The target is riboflavin kinase from a TACK group archaeon, an enzyme that converts riboflavin to flavin mononucleotide. The site combines a glycine-rich stretch with aromatic side chains and several arginines. The binder is an 83-residue minibinder. All structures and effects on binding described here are computed predictions, not laboratory measurements.

Target sequence: MLMRSCGGNVAGKQGRIRLKGRVFSGFGEGGFYVSLEHYRKQFKEKLGFDPYPGTLNLKLDVDSMKARRILAAKDGIRIEPYSDGQKCYCGAKCFMVLIEGKIRGAIVVPEVTRYGDDVIELLAPVYLRRALKLRDGDQVTVEILDH

Starting binder: MELAKIKINGKEVTVALEIGIRTPDGEPLDVLEPDKEPTSEEELRKVVDKVAKKYGIKELVLLITYKDKDGNWQPAEIEYKAQ

At the outset, binder G20 pairs its backbone with target G28, and binder R22 forms a salt bridge with target E29. Each mutant is made from the best design so far, and mutations always refer to the binder.

The first mutant combines I19V and L63I. I19, in strand 1, grazes target G28, while L63, in strand 3, rests on target E29 and F32. The pair is predicted to impair binding greatly and is dropped. Both new residues keep those contacts, though binder R22 now sits near the like charge of target R114. That repulsion may contribute, but the contacts explain little else.

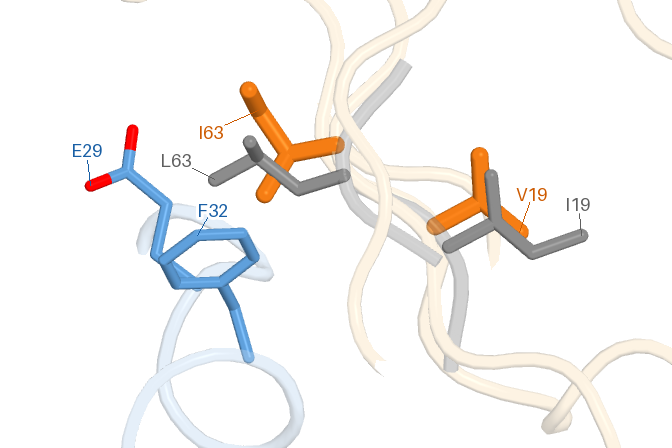
L63I and I19V with target E29 and F32, showing old side chains in gray, new ones in orange and target residues in blue. Dashes in these pictures mark polar contacts in a single prediction; the description keeps to bonds found in a majority of the models.

Next come A16M, E33W and L63Q. Loop residue A16 lies against target Y52 and P53, and L63 against E29 and F32. Binder E33, in strand 2, hydrogen-bonds to target Y127 and pairs with R129. This mutant is predicted to impair binding severely. The binder cannot be placed reliably, so added bulk and lost nonpolar contact are only possible causes.

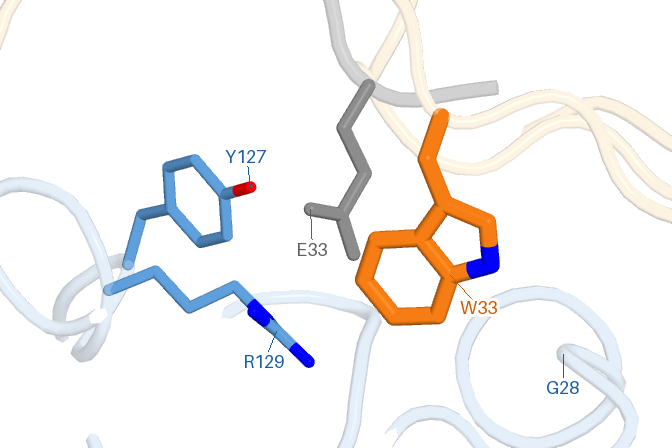
E33W beside target G28, Y127 and R129.

E37W replaces a loop glutamate that hydrogen-bonds to target Y52 and forms a salt bridge with R130. On its own, it is predicted to impair binding sharply. No dependable bound arrangement emerges, plausibly because a bulky, neutral indole cannot replace a carboxylate between these partners.

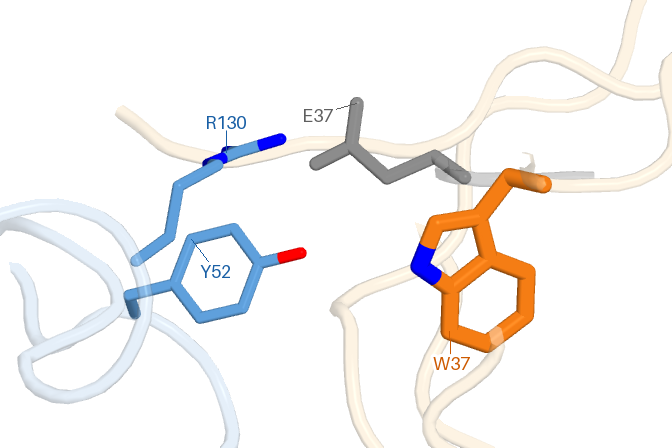
E37W laid onto the earlier pose, with target Y52 and R130.

In strand 4, P75T alters a proline nestled against target F32, S35 and L36. A large impairment of binding is predicted, and the binder's placement becomes uncertain. Proline's compact ring probably suits this helical surface, and it may also hold the binder's backbone in shape.

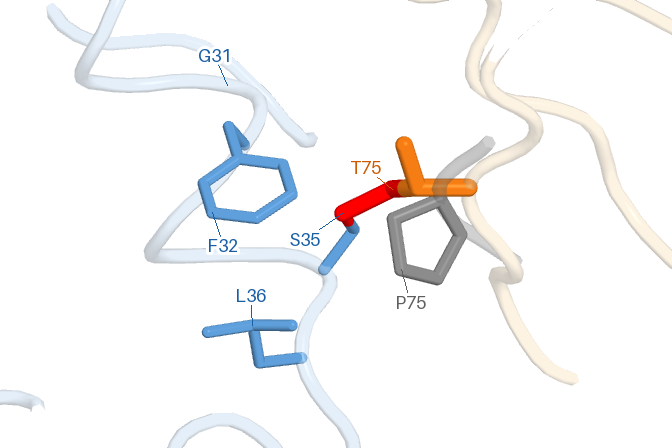
P75T with target G31, F32, S35 and L36.

L17H changes a loop leucine that touches target Y52, Y127 and R130 and makes a backbone hydrogen bond to Y52. It is predicted to impair binding, so the starting design still stands. Histidine retains the bond but leans only on Y127, and binder E37 switches its hydrogen bond from target Y52 to Y127. A polar ring may disturb this network.

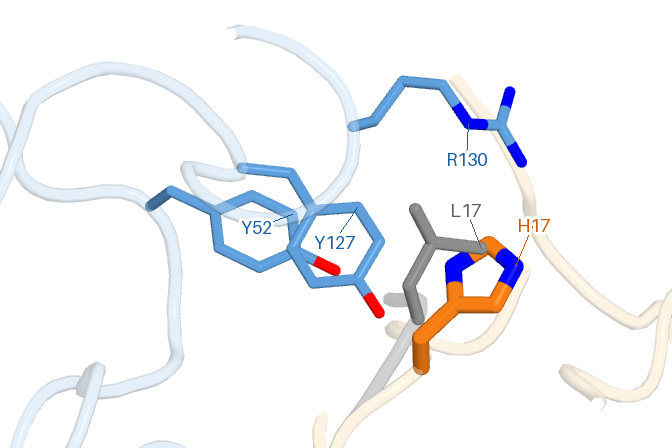
L17H among target Y52, Y127 and R130.

L17I changes the same leucine, together with L60A at a strand 3 position without lasting target contact. The combination is predicted to improve binding, and both mutations are carried forward. Isoleucine keeps just the contacts that histidine keeps, so these do not explain the gain. It may help that E37 remains bonded to target Y52, though L60A could also matter.

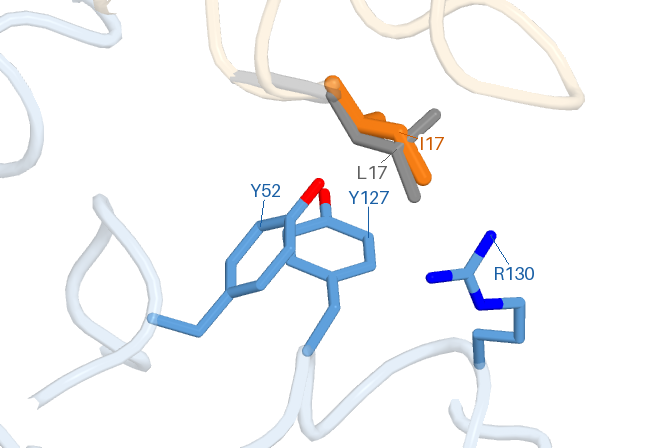
L17I among target Y52, Y127 and R130.

The next mutant carries E18T, D30L and E33Y. Binder E18 touches target G28 and G54 and hydrogen-bonds to the backbone of G30 and G31. D30 brushes target F27, and E33 engages target Y127 and R129. Together the mutations are predicted to impair binding heavily. T18 makes only glancing contacts, L30 makes no steady ones, and binder Y33 rests on target Y127 and R129 without the polar bonds. G20 also loses its pairing with target G28, so lost hydrogen bonding is a likely cause.

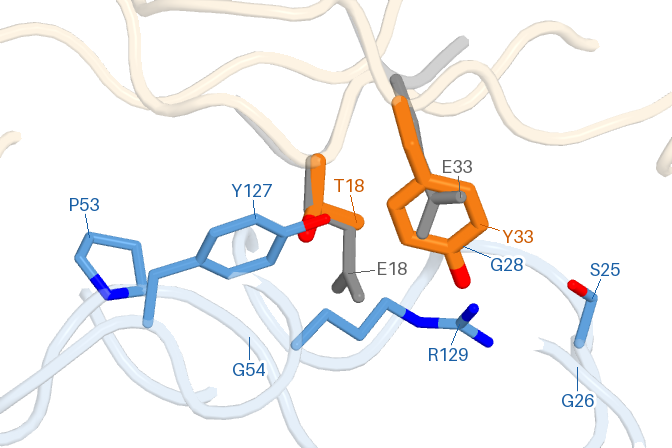
E18T and E33Y with target residues including G28, G54, Y127 and R129.

E33R reverses the charge of the residue that bonds to target Y127 and R129. This mutation is predicted to improve binding and joins the best design so far. R33 hydrogen-bonds to target S25 while lying against the positive R129. Binder E18 gives up its contacts with target G28 and G31 and takes over the bonds to Y127 and R129. The rearrangement seems to outweigh the repulsion, so a charge should be judged together with its neighbors.

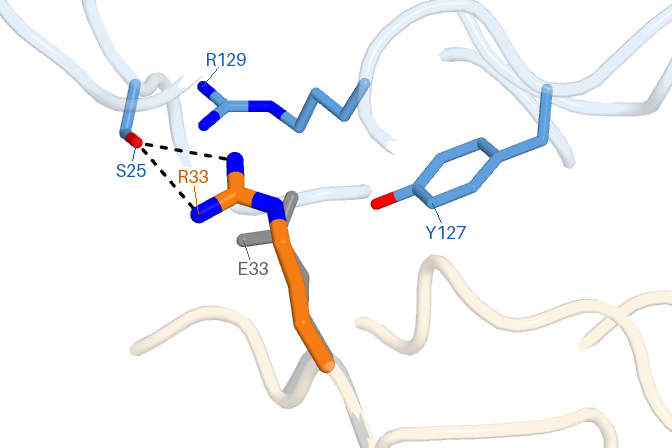
E33R beside target S25, Y127 and R129.

Now consider I17L, D30V and P75W. I17 contacts target Y52 and Y127, D30 skims target F27, and P75 sits on target F32, S35 and L36. Binding is predicted to be greatly impaired, with no trustworthy placement. Tryptophan may be too large for the proline's spot, but its effect is not isolated.

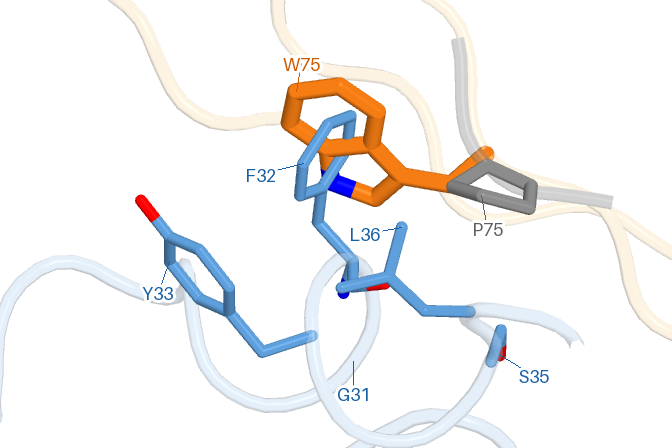
P75W laid onto the earlier pose, with target G31, F32, Y33, S35 and L36.

L32I, P34F and T65S come together. Of the old residues, only T65, in strand 3, steadily meets the target, bonding to the G31 backbone and touching P53. The mutant is predicted to improve binding, and all three mutations are kept. S65 preserves both contacts and adds a hydrogen bond to target S35, while I32 and F34 have no steady partners. Binder I17 and R22 also settle against target Y52 and E29, respectively. The smaller serine may orient its hydroxyl more freely, although the credit cannot be divided.

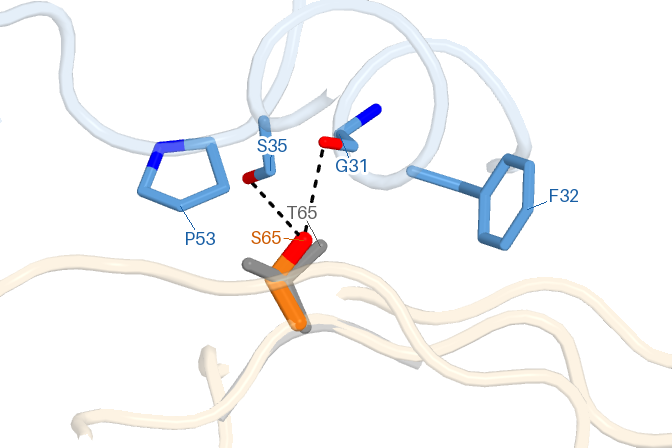
T65S with target G31, F32, S35 and P53.

E18D shortens the acid bonded to target Y127, while D30P and I64L change residues in faint contact with target F27 and F32. Predicted binding is essentially unchanged, and the mutant is not adopted. D18 still bonds to Y127, suggesting that either acid can serve. New hydrogen bonds, from binder V31 to target G26 and binder R33 to target Y127, may offset packing lost elsewhere.

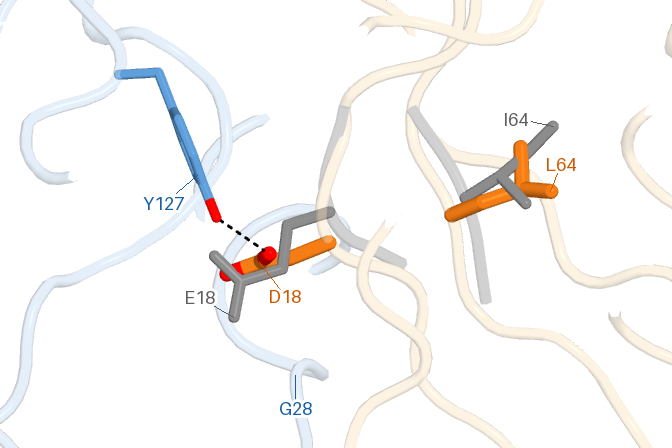
E18D and I64L with target G28 and Y127.

I17V and P75L alter the isoleucine on target Y52 and Y127 and the proline on target F32, S35 and L36. They are predicted to impair binding strongly. V17 keeps its backbone bond but no longer rests on Y52, and L75 misses L36. Binder G20 and R22 lose their bonds to target G28 and E29, which suggests a wider shift of the interface.

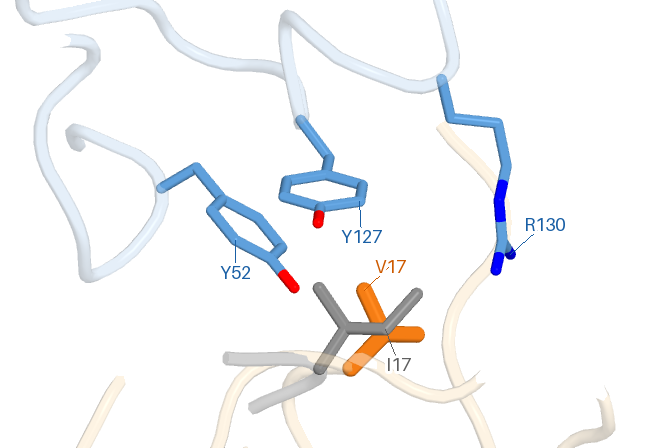
I17V among target Y52, Y127 and R130.

E37Q neutralizes the partner of target Y52 and R130, and I64F enlarges a residue that grazes target F32. The prediction is a major impairment of binding. F64 still only grazes, Q37 holds no steady contact, and binder A16 and I17 lose their packing against Y52. Taken with E37W, this suggests that the negative charge helps secure this region.

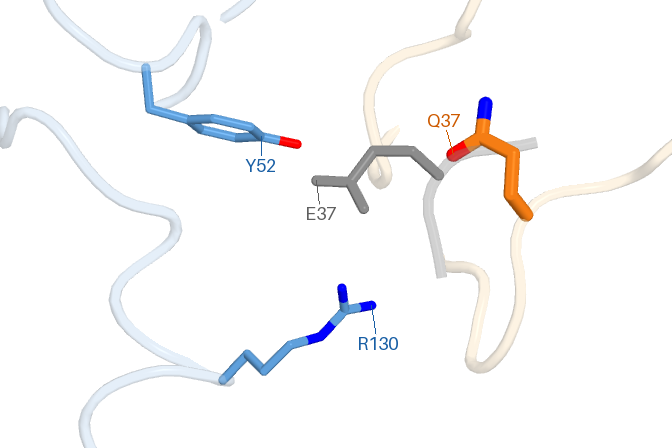
E37Q with target Y52 and R130.

N72E changes a strand 4 asparagine hydrogen-bonded to target R40, and P75M replaces the proline on target F32, S35 and L36. This pair is predicted to impair binding severely. E72 gains salt bridges to target R40 and K44 but approaches the negative D50. M75 misses L36, and the bonds to target G28 and E29 vanish, as in the mutant containing P75L. The shared pattern points toward loss of proline, without clearing N72E.

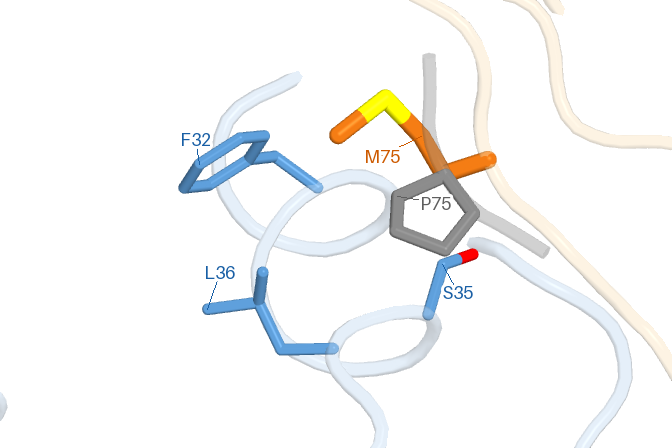
P75M with target F32, S35 and L36.

Another mutant combines R22N, W73I and Q74S. R22 bonds to target E29 and Y33, while in strand 4, W73 covers target Y52 and P53 and Q74 brushes target S35. The set is predicted to impair binding greatly, leaving the bound arrangement unresolved. Shorter side chains may forfeit both the salt bridge and the aromatic contact.

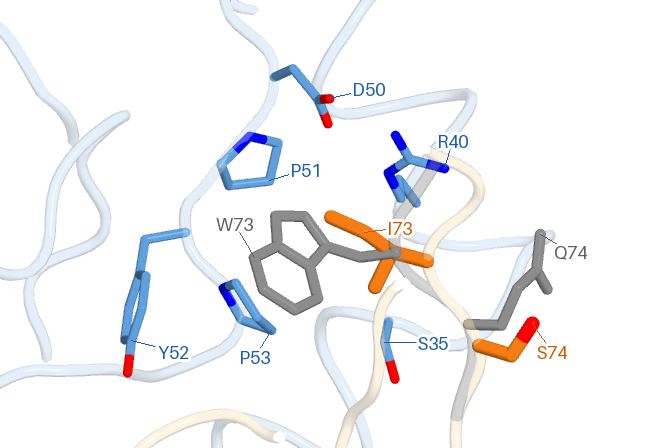
W73I and Q74S with target residues including S35, Y52 and P53.

E18Q, I19A and W73L change the acid on target Y127, an isoleucine skimming target F27 and G28, and the tryptophan on target Y52 and P53. Binding is predicted to be sharply impaired, and no reliable complex results. Losing the broad indole is again a plausible cause, though it is never tested alone.

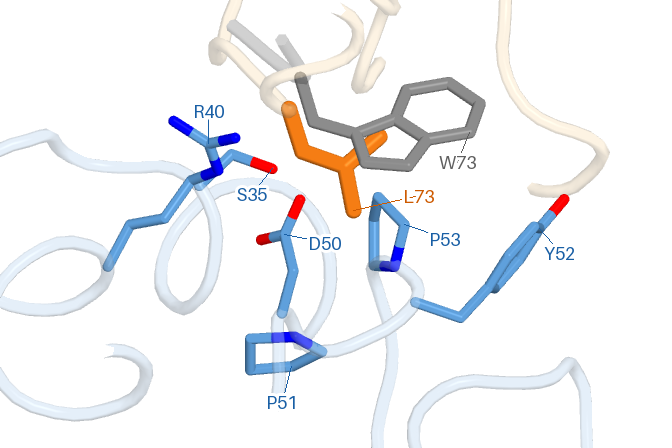
W73L laid onto the earlier pose, with target residues including R40, Y52 and P53.

The best design overall carries L17I, L32I, E33R, P34F, L60A and T65S. It is predicted to bind far better than the starting design, and its interface is modelled with confidence.

Final binder: MELAKIKINGKEVTVAIEIGIRTPDGEPLDVIRFDKEPTSEEELRKVVDKVAKKYGIKEAVLLISYKDKDGNWQPAEIEYKAQ

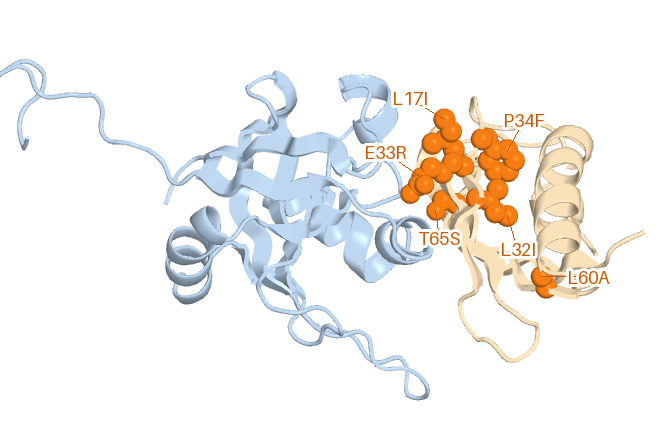
The final complex, with the target pale blue, the binder pale orange and side chains that differ from the start as orange spheres.

The predictions favor a binder with proline at 75 against target F32, S35 and L36, and glutamate at 37 between target Y52 and R130. They also favor arginine at 33 reaching target S25, with an acid at 18 meeting target Y127. Single mutations support the choices at 33, 37 and 75.

Combined mutations suggest isoleucine at 17 on target Y52 and Y127, serine at 65 bonding to target G31 and S35, tryptophan at 73 over target Y52 and P53, and leucine at 63 on target F32. The favored designs also preserve the G20 backbone pairing with target G28 and the R22 salt bridge to target E29. The predictions argue against replacing the proline, removing the charge at 37, putting histidine at 17 and, more tentatively, shrinking the tryptophan.